Designing a minibinder against a HicB-like antitoxin

The target is a HicB-like antitoxin of toxin-antitoxin system domain-containing protein from Chloroflexota.

Target sequence: MNMFTFTGILIREDQGYSSLCPELDIASVGKTPQEAKAMLLEAAALHLEGAIEDGLPYLRPVPVEADPRITEPDKVTEVFRFKVDVAVHAYA

Starting binder: SYGRIFIFKNGNIRIIVEVESKELIPEIIKFLMKLRYFPPDIEKIKKKLKEEIKKILKKHGGEKYEVEFKVEKKGDITFLYVKIRKKQ

Here is the predicted structure of the unmutated complex.
Amino acid sequence: MNMFTFTGILIREDQGYSSLCPELDIASVGKTPQEAKAMLLEAAALHLEGAIEDGLPYLRPVPVEADPRITEPDKVTEVFRFKVDVAVHAYA
Amino acid sequence: SYGRIFIFKNGNIRIIVEVESKELIPEIIKFLMKLRYFPPDIEKIKKKLKEEIKKILKKHGGEKYEVEFKVEKKGDITFLYVKIRKKQ
Repeated sequence: MNMFTFTGILIREDQGYSSLCPELDIASVGKTPQEAKAMLLEAAALHLEGAIEDGLPYLRPVPVEADPRITEPDKVTEVFRFKVDVAVHAYA
Repeated sequence: SYGRIFIFKNGNIRIIVEVESKELIPEIIKFLMKLRYFPPDIEKIKKKLKEEIKKILKKHGGEKYEVEFKVEKKGDITFLYVKIRKKQ
């Protein structure tokens, strides 16, 4: 089992929130901050599990021109850290 | 150009939307927030997703985009992949 730590960015939208993990270029949505964060965690876990299972790179950092912390700072309501626990079965 | 991959779930269905165009992102977010409340029926979700993407693309010069859909099952989870790419 491997623990991964990533950045989460919570973004205010017209009717709720979006969330982005800039290290993975993975995003999700929710009506509440808590929902958007929970969905981001699940999205990151699904991405990591799939990429690792397929032997593909999982890091895909967003460029500065696509980073809401730079392009839309007024819409960013929170920057947080989160951990993802991924079961890895390697060998043959 | 760089897009975002949106992953969310509806029951036992996981929906992954990759958007390679920044101009579409606000419309996609708005639509995905509505889709979360649909019944967890893969055929109904897929139909609604196709309809709404078509509407969004029509507003943004639909001929500039390619859309790919793929359904994949892993155990009890159904994955619905949507990739929206800007033509070169």

All structures and outcomes here are computed predictions about the interface, not measurements.

1. Q: Binder Arg4, on the first strand, packs against target Leu20 and Ala27 and hydrogen-bonds to the Ala66 backbone. Does R4I leave predicted binding better or worse than in the starting design, our first incumbent? A: Far worse. No reliable pose emerges, perhaps because isoleucine lacks arginine's reach and hydrogen-bonding tip.

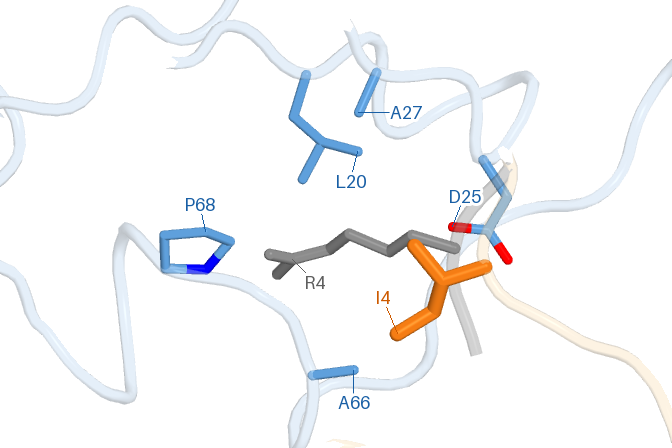
R4I on the earlier pose near target Leu20, Ala27 and Ala66, with the old side chain gray, the new orange and target residues blue. These views use one predicted model apiece and draw its polar contacts as dashes; the text goes by what most predictions agree on, which may be fewer bonds.

2. Q: Binder Ile7 pairs with the target strand and packs against Ile26 and Ala43, while Phe8 grazes Ser28 and Met39. Does I7V/F8K make a better or worse predicted binder? A: Neither, so the incumbent stays. Val7 keeps the pairing but loses target Ile26, and Lys8 forms a salt bridge with target Glu35. Gains and losses may cancel.

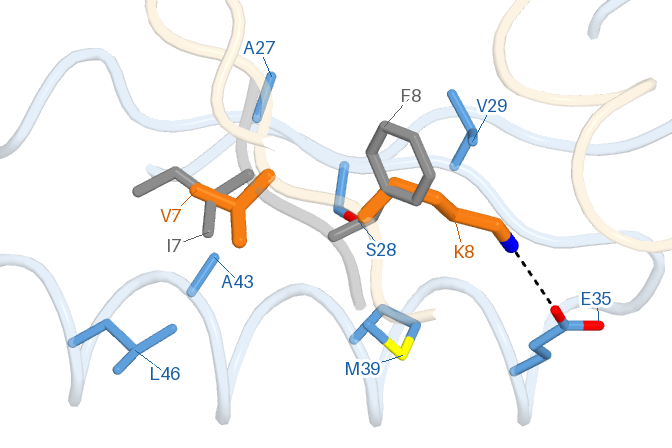
I7V/F8K near target Ala27, Glu35 and Ala43.

3. Q: In the binder's helix, Lys22 touches target Ala66, and Met33 touches target Gly16 and Val29. Which way does K22P/M33L move predicted binding? A: Upward, and both mutations carry forward. Pro22 makes no lasting contact, while Leu33 adds target Gly30. Leucine may suit this glycine-rich surface, but the two effects cannot be separated.

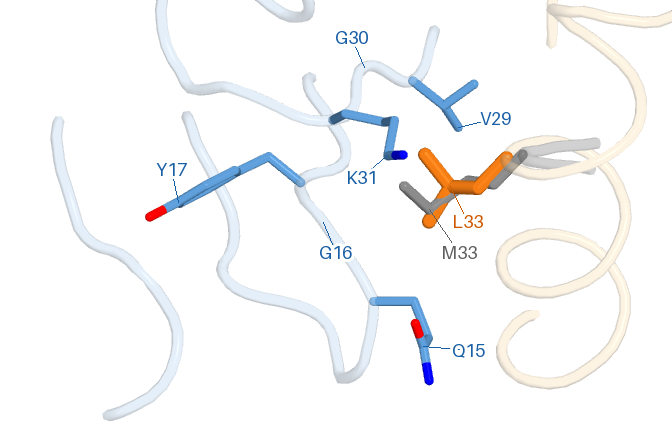
M33L near target Gly16, Val29 and Gly30.

4. Q: Binder Ser1 only brushes target Arg60. Which is predicted to bind more tightly, S1G or the incumbent? A: They look equivalent, and serine stays. Gly1 makes a backbone hydrogen bond to Arg60, which may be worth little at a flexible chain end.

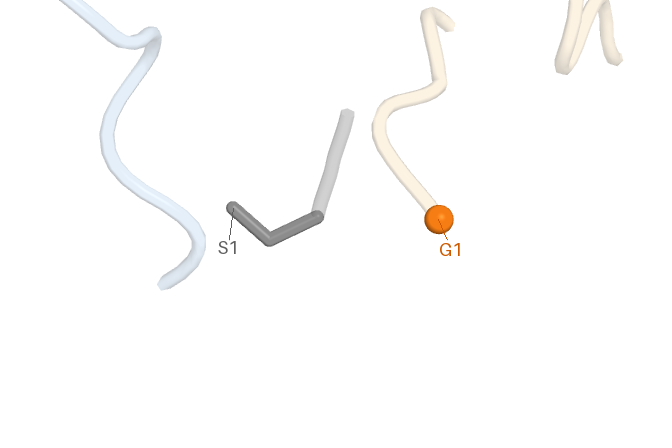
S1G, with the old binder laid onto the new pose.

5. Q: Binder Arg4 now also forms a salt bridge with target Asp25, and Ile7 packs against target Ala43 and Leu46. Is R4F/I7T predicted to be better, worse or the same? A: Far worse, with no dependable pose. Losing the arginine's charge and putting a hydroxyl on a hydrophobic patch could both hurt.

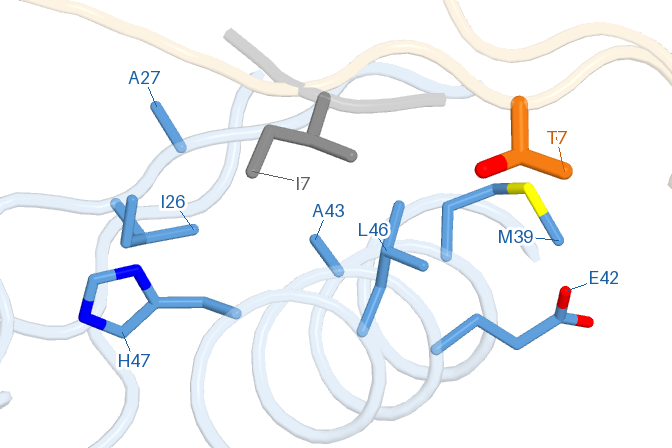
I7T on the earlier pose near target Ile26, Ala43 and Leu46.

6. Q: Binder Ser1 still just grazes target Arg60. Does S1F strengthen or weaken predicted binding? A: Neither, and it is set aside. Phe1 rests against target Ala66, but this terminal position again seems to matter little.

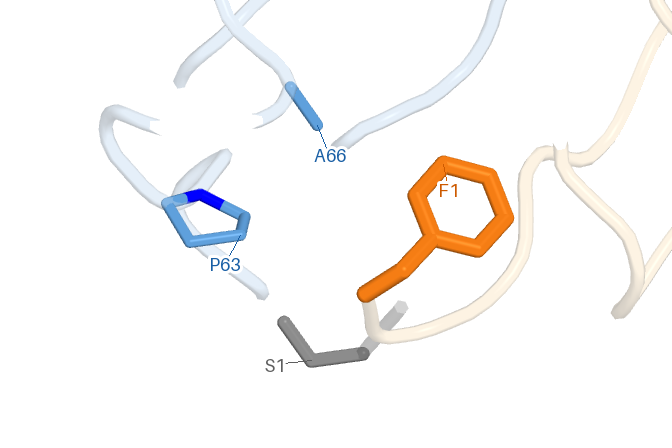
S1F near target Pro63 and Ala66, with the old binder on the new pose.

7. Q: Binder Gly3, on the first strand, hardly meets target Asp25 and Arg60. Does G3R yield a better or worse predicted binder? A: A better one, which becomes the incumbent. Arg3 packs against target Arg60 despite their like charges, so the contacts explain the gain poorly. Replacing glycine may steady the strand.

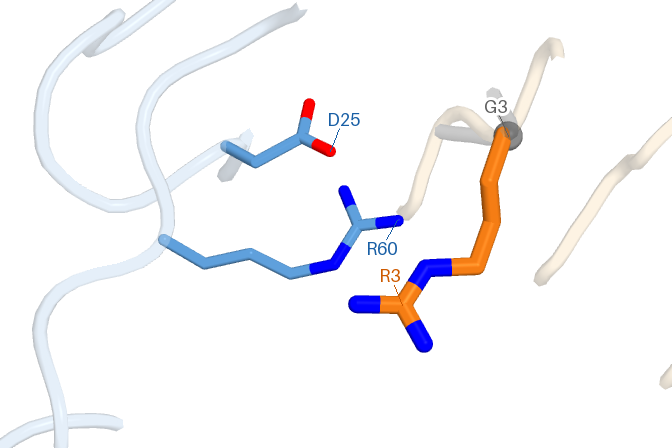
G3R near target Asp25 and Arg60.

8. Q: Binder Tyr37, in a loop, lies against target Lys31. In which direction does Y37L shift predicted binding? A: Neither way, so tyrosine stays. Leu37 has no steady contact, while binder Ile7 gains one with target Leu46. The ring appears dispensable.

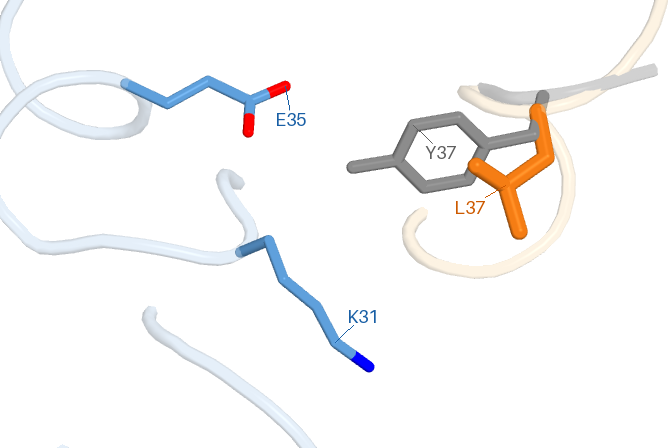
Y37L near target Lys31 and Glu35.

9. Q: Binder Arg36, in the helix, packs against target Glu35 and forms a salt bridge with it. Is R36I or the incumbent expected to bind more tightly? A: R36I, which is kept. Ile36 settles on target Val29 and Gly30, and binder Tyr37 now hydrogen-bonds to Glu35. Nonpolar packing may outweigh an exposed ion pair, which competes with water.

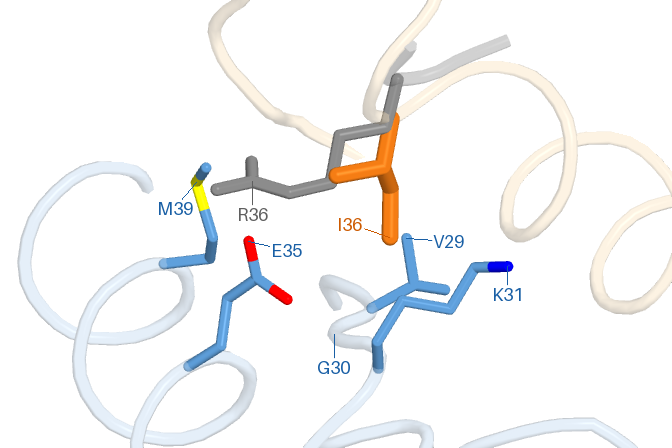
R36I near target Val29, Gly30 and Glu35.

10. Q: Binder Arg4 holds target Leu20, Asp25, Ala27 and Ala66, while Tyr37 meets target Lys31 and Glu35. Is predicted binding better, worse or unchanged with R4E/Y37H? A: Far worse, and no pose is trustworthy. Glu4 could repel target Asp25, and every replacement of Arg4 so far has unsettled the complex, though His37 may contribute.

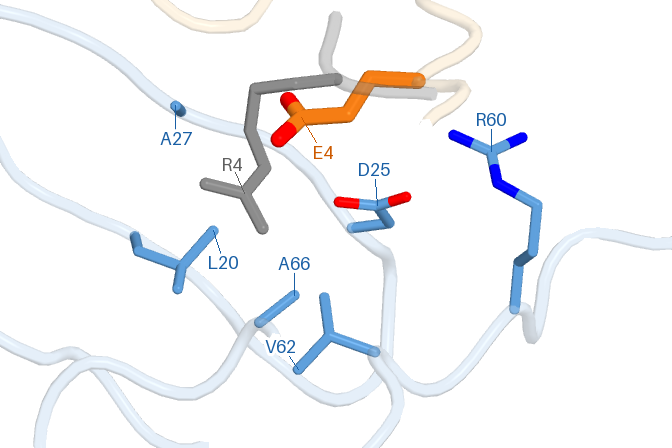
R4E near target Leu20, Asp25 and Ala66.

11. Q: Binder Leu33 covers target Glu13, Gly16, Val29 and Gly30, and Ile36 shares the last two. Does L33M/I36R leave predicted binding better or worse? A: Far worse. Met33 trades target Gly30 for Tyr17, and Arg36 returns to target Glu35. Neither now covers Gly30, suggesting that this patch matters more than the salt bridge.

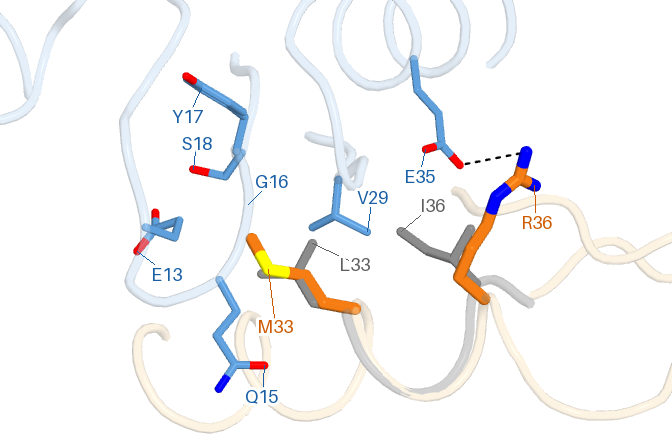
L33M/I36R near target Gly16, Val29 and Glu35.

12. Q: Binder Phe6 touches target Ala27, while Lys9, in the following loop, packs against target Met39 and forms a salt bridge with Glu42. Does F6I/K9P make a better or worse predicted binder? A: A better one, and both mutations are kept. Pro9 has no stable contact, and the pose shifts. Ile6 assumes Ile7's former role, pairing with target Ala27, hydrogen-bonding to Ser28 and packing against Ala43 and Leu46. Binder Arg3 moves onto target Leu20 and Asp25, where Arg4 sat. The strand has apparently slid by one residue into a better fit, though neither mutation can be credited alone.

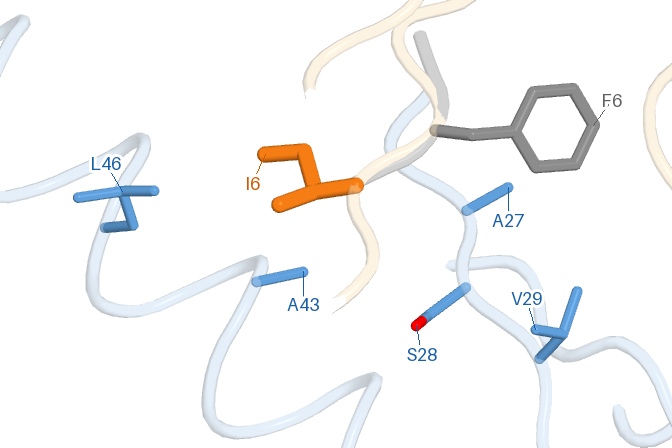
F6I near target Ala27, Ala43 and Leu46.

13. Q: Binder Arg3 now engages target Leu20, Asp25, Ala27 and Ala66, and Leu33 still covers the target patch around Val29. Which way does R3L/L33W move predicted binding? A: Sharply downward. Leu3 only skims the target, losing the salt bridge and hydrogen bond, while Trp33 gains target Gln15 and Tyr17 but loses Gly30. The missing arginine is a likely cause, although tryptophan's bulk may add to it.

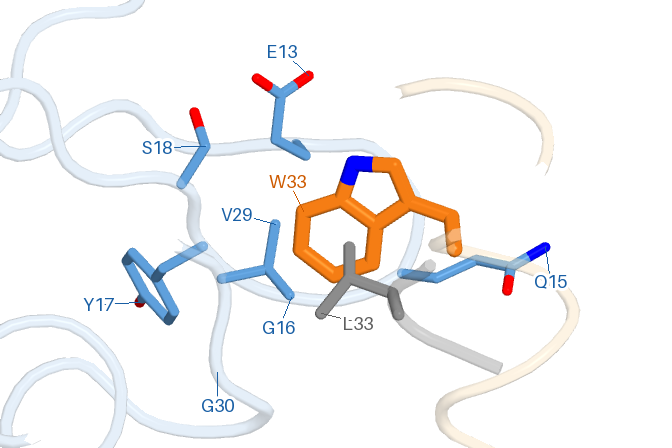
L33W near target Gln15, Tyr17 and Val29.

14. Q: Binder Phe8 now lies on target Met39, Glu42 and Ala43, and Ile36 on target Gly30 and Lys31. Which has tighter predicted binding, F8Y/I36M or the incumbent? A: The incumbent, by a wide margin. Met36 gains contacts, including target Glu35, but the pose shifts: Tyr8 leaves the target helix and binder Arg3 leaves target Leu20 and Asp25. The new contacts seem not to repay those losses.

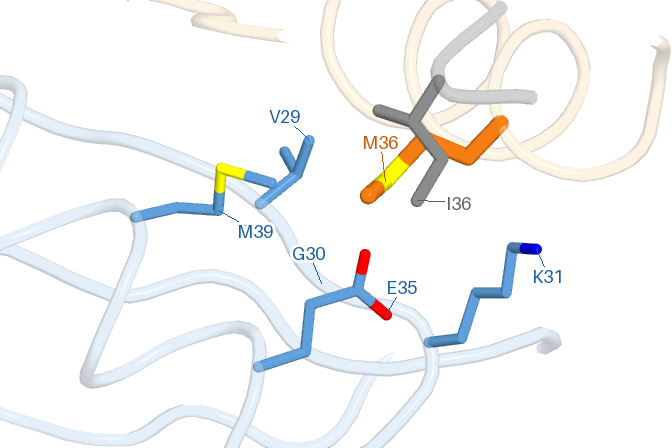
I36M near target Gly30, Lys31 and Glu35.

15. Q: Binder Tyr37 touches target Lys31 and hydrogen-bonds to Glu35. Is Y37D predicted to be better, worse or the same? A: The same, and the incumbent stands. Asp37 merely brushes Lys31, again suggesting that the tyrosine's contacts are optional.

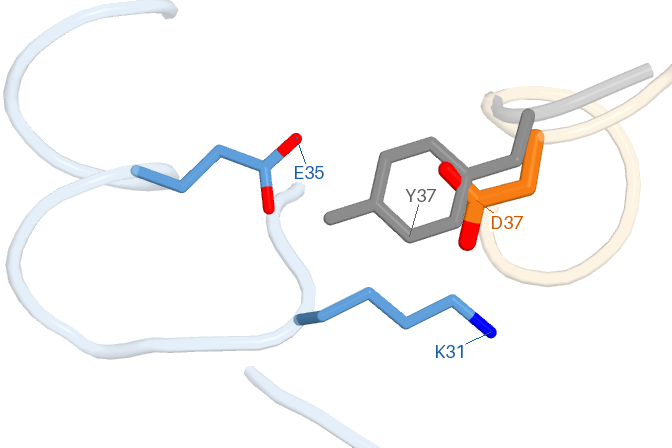
Y37D near target Lys31 and Glu35.

16. Q: Binder Phe8 sits on target Met39, Glu42 and Ala43, and Tyr37 on target Lys31 and Glu35. Does F8Y/Y37D improve or weaken predicted binding? A: It weakens it. Asp37 forms a salt bridge with Lys31, but Tyr8 loses Ala43. Since Y37D alone is neutral, F8Y is the likely cause, its hydroxyl perhaps fitting poorly against the helix.

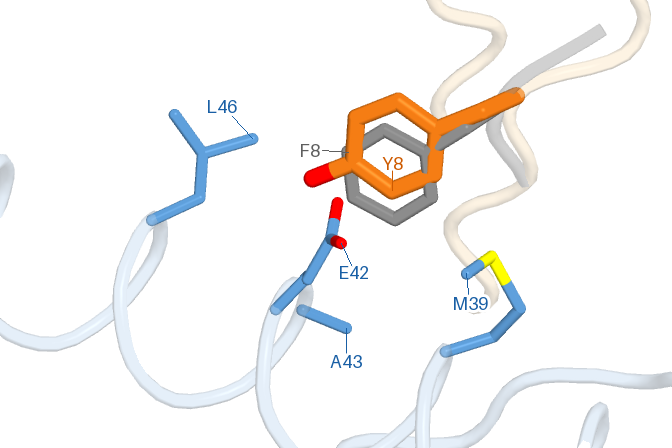
F8Y near target Met39, Glu42 and Ala43.

17. Q: Binder Pro22 has no lasting contact with the target. Does P22L give a better or worse predicted binder? A: A comparable one, so proline remains. Leu22 reaches target Ala66 and binder Ile7 picks up target Val29, but these contacts seem to add little.

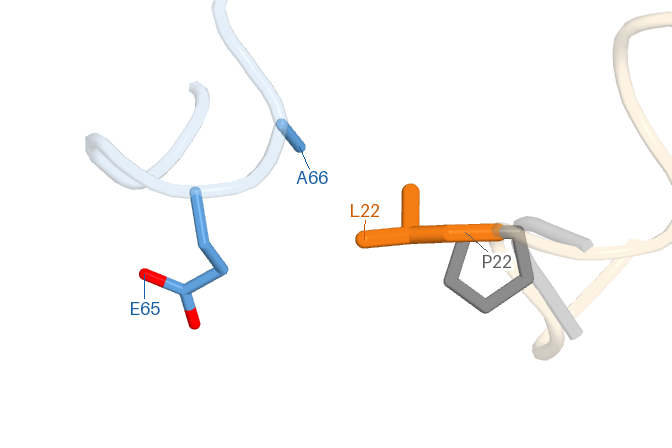
P22L near target Glu65 and Ala66.

18. Q: Binder Arg4 now pairs with the backbone of target Asp25 and Ala27, packs against Ile26 and hydrogen-bonds to His47. Binder Ile16, on the second strand, grazes target Leu46. Where does R4I/I16W take predicted binding? A: Steeply downward. Trp16 reaches His47, but Ile4 only packs on Ala27, and binder Arg3 loses target Leu20 and Ala66. Disrupted strand pairing probably explains this, and either mutation could be responsible.

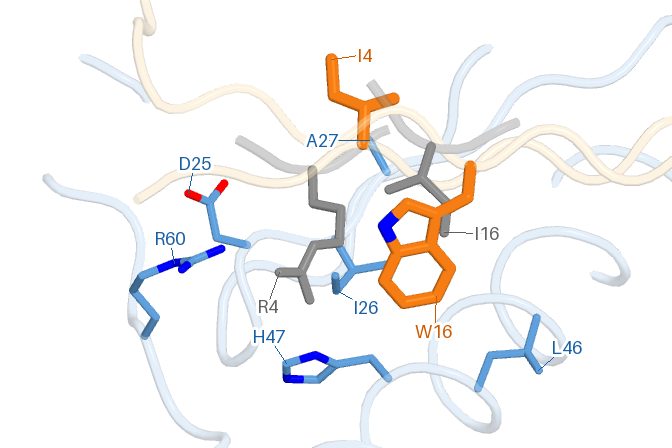
R4I/I16W near target Ala27, Leu46 and His47.

19. Q: Binder Ile5 rests against target Ala27. Is I5V or the incumbent predicted to bind more tightly? A: The incumbent, by far. The pose shifts, with Val5 taking over the pairing to target Asp25 and Ala27, while binder Arg3 leaves Leu20 and Asp25 and approaches the like charge of target Arg60. One methyl group fewer apparently lets the strand slip back to its earlier alignment.

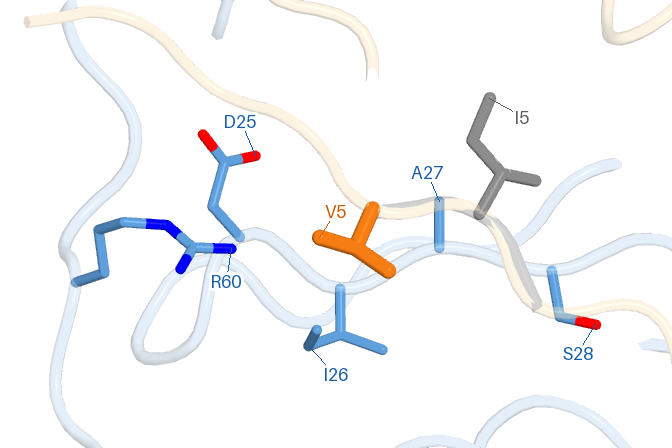
I5V near target Asp25, Ile26 and Ala27.

The best design is the incumbent from step 12. It carries G3R/F6I/K9P/K22P/M33L/R36I and is predicted to bind far better than the start.

Final binder: SYRRIIIFPNGNIRIIVEVESPELIPEIIKFLLKLIYFPPDIEKIKKKLKEEIKKILKKHGGEKYEVEFKVEKKGDITFLYVKIRKKQ

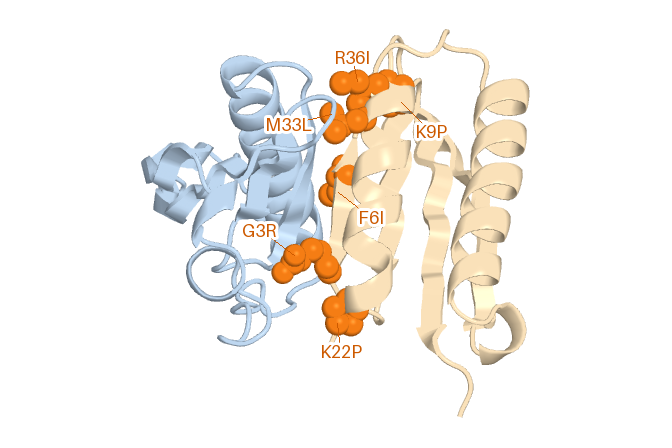
The final complex, with the target pale blue, the binder pale orange and side chains that differ from the start as orange spheres.

The predictions favor a binder strand paired with target Asp25 to Ser28, with an arginine lying across target Leu20 and reaching Asp25 and the Ala66 backbone. Binder Arg3 fills that role in the final alignment. Binder Arg4 supplies backbone pairing and a hydrogen bond to target His47, Ile5 appears to hold the alignment, and Ile6 puts a branched nonpolar side chain against target Ala43 and Leu46.

Beyond the strand, the models prefer phenylalanine at binder position 8 against the target helix, and compact nonpolar side chains, binder Leu33 and Ile36, over the target surface from Val29 to Lys31. Binder positions 1, 22 and 37 tolerate the single changes tried. The predictions argue against replacing the arginines at 3 and 4, shortening Ile5, adding a hydroxyl to Phe8, or giving up nonpolar packing for an exposed salt bridge.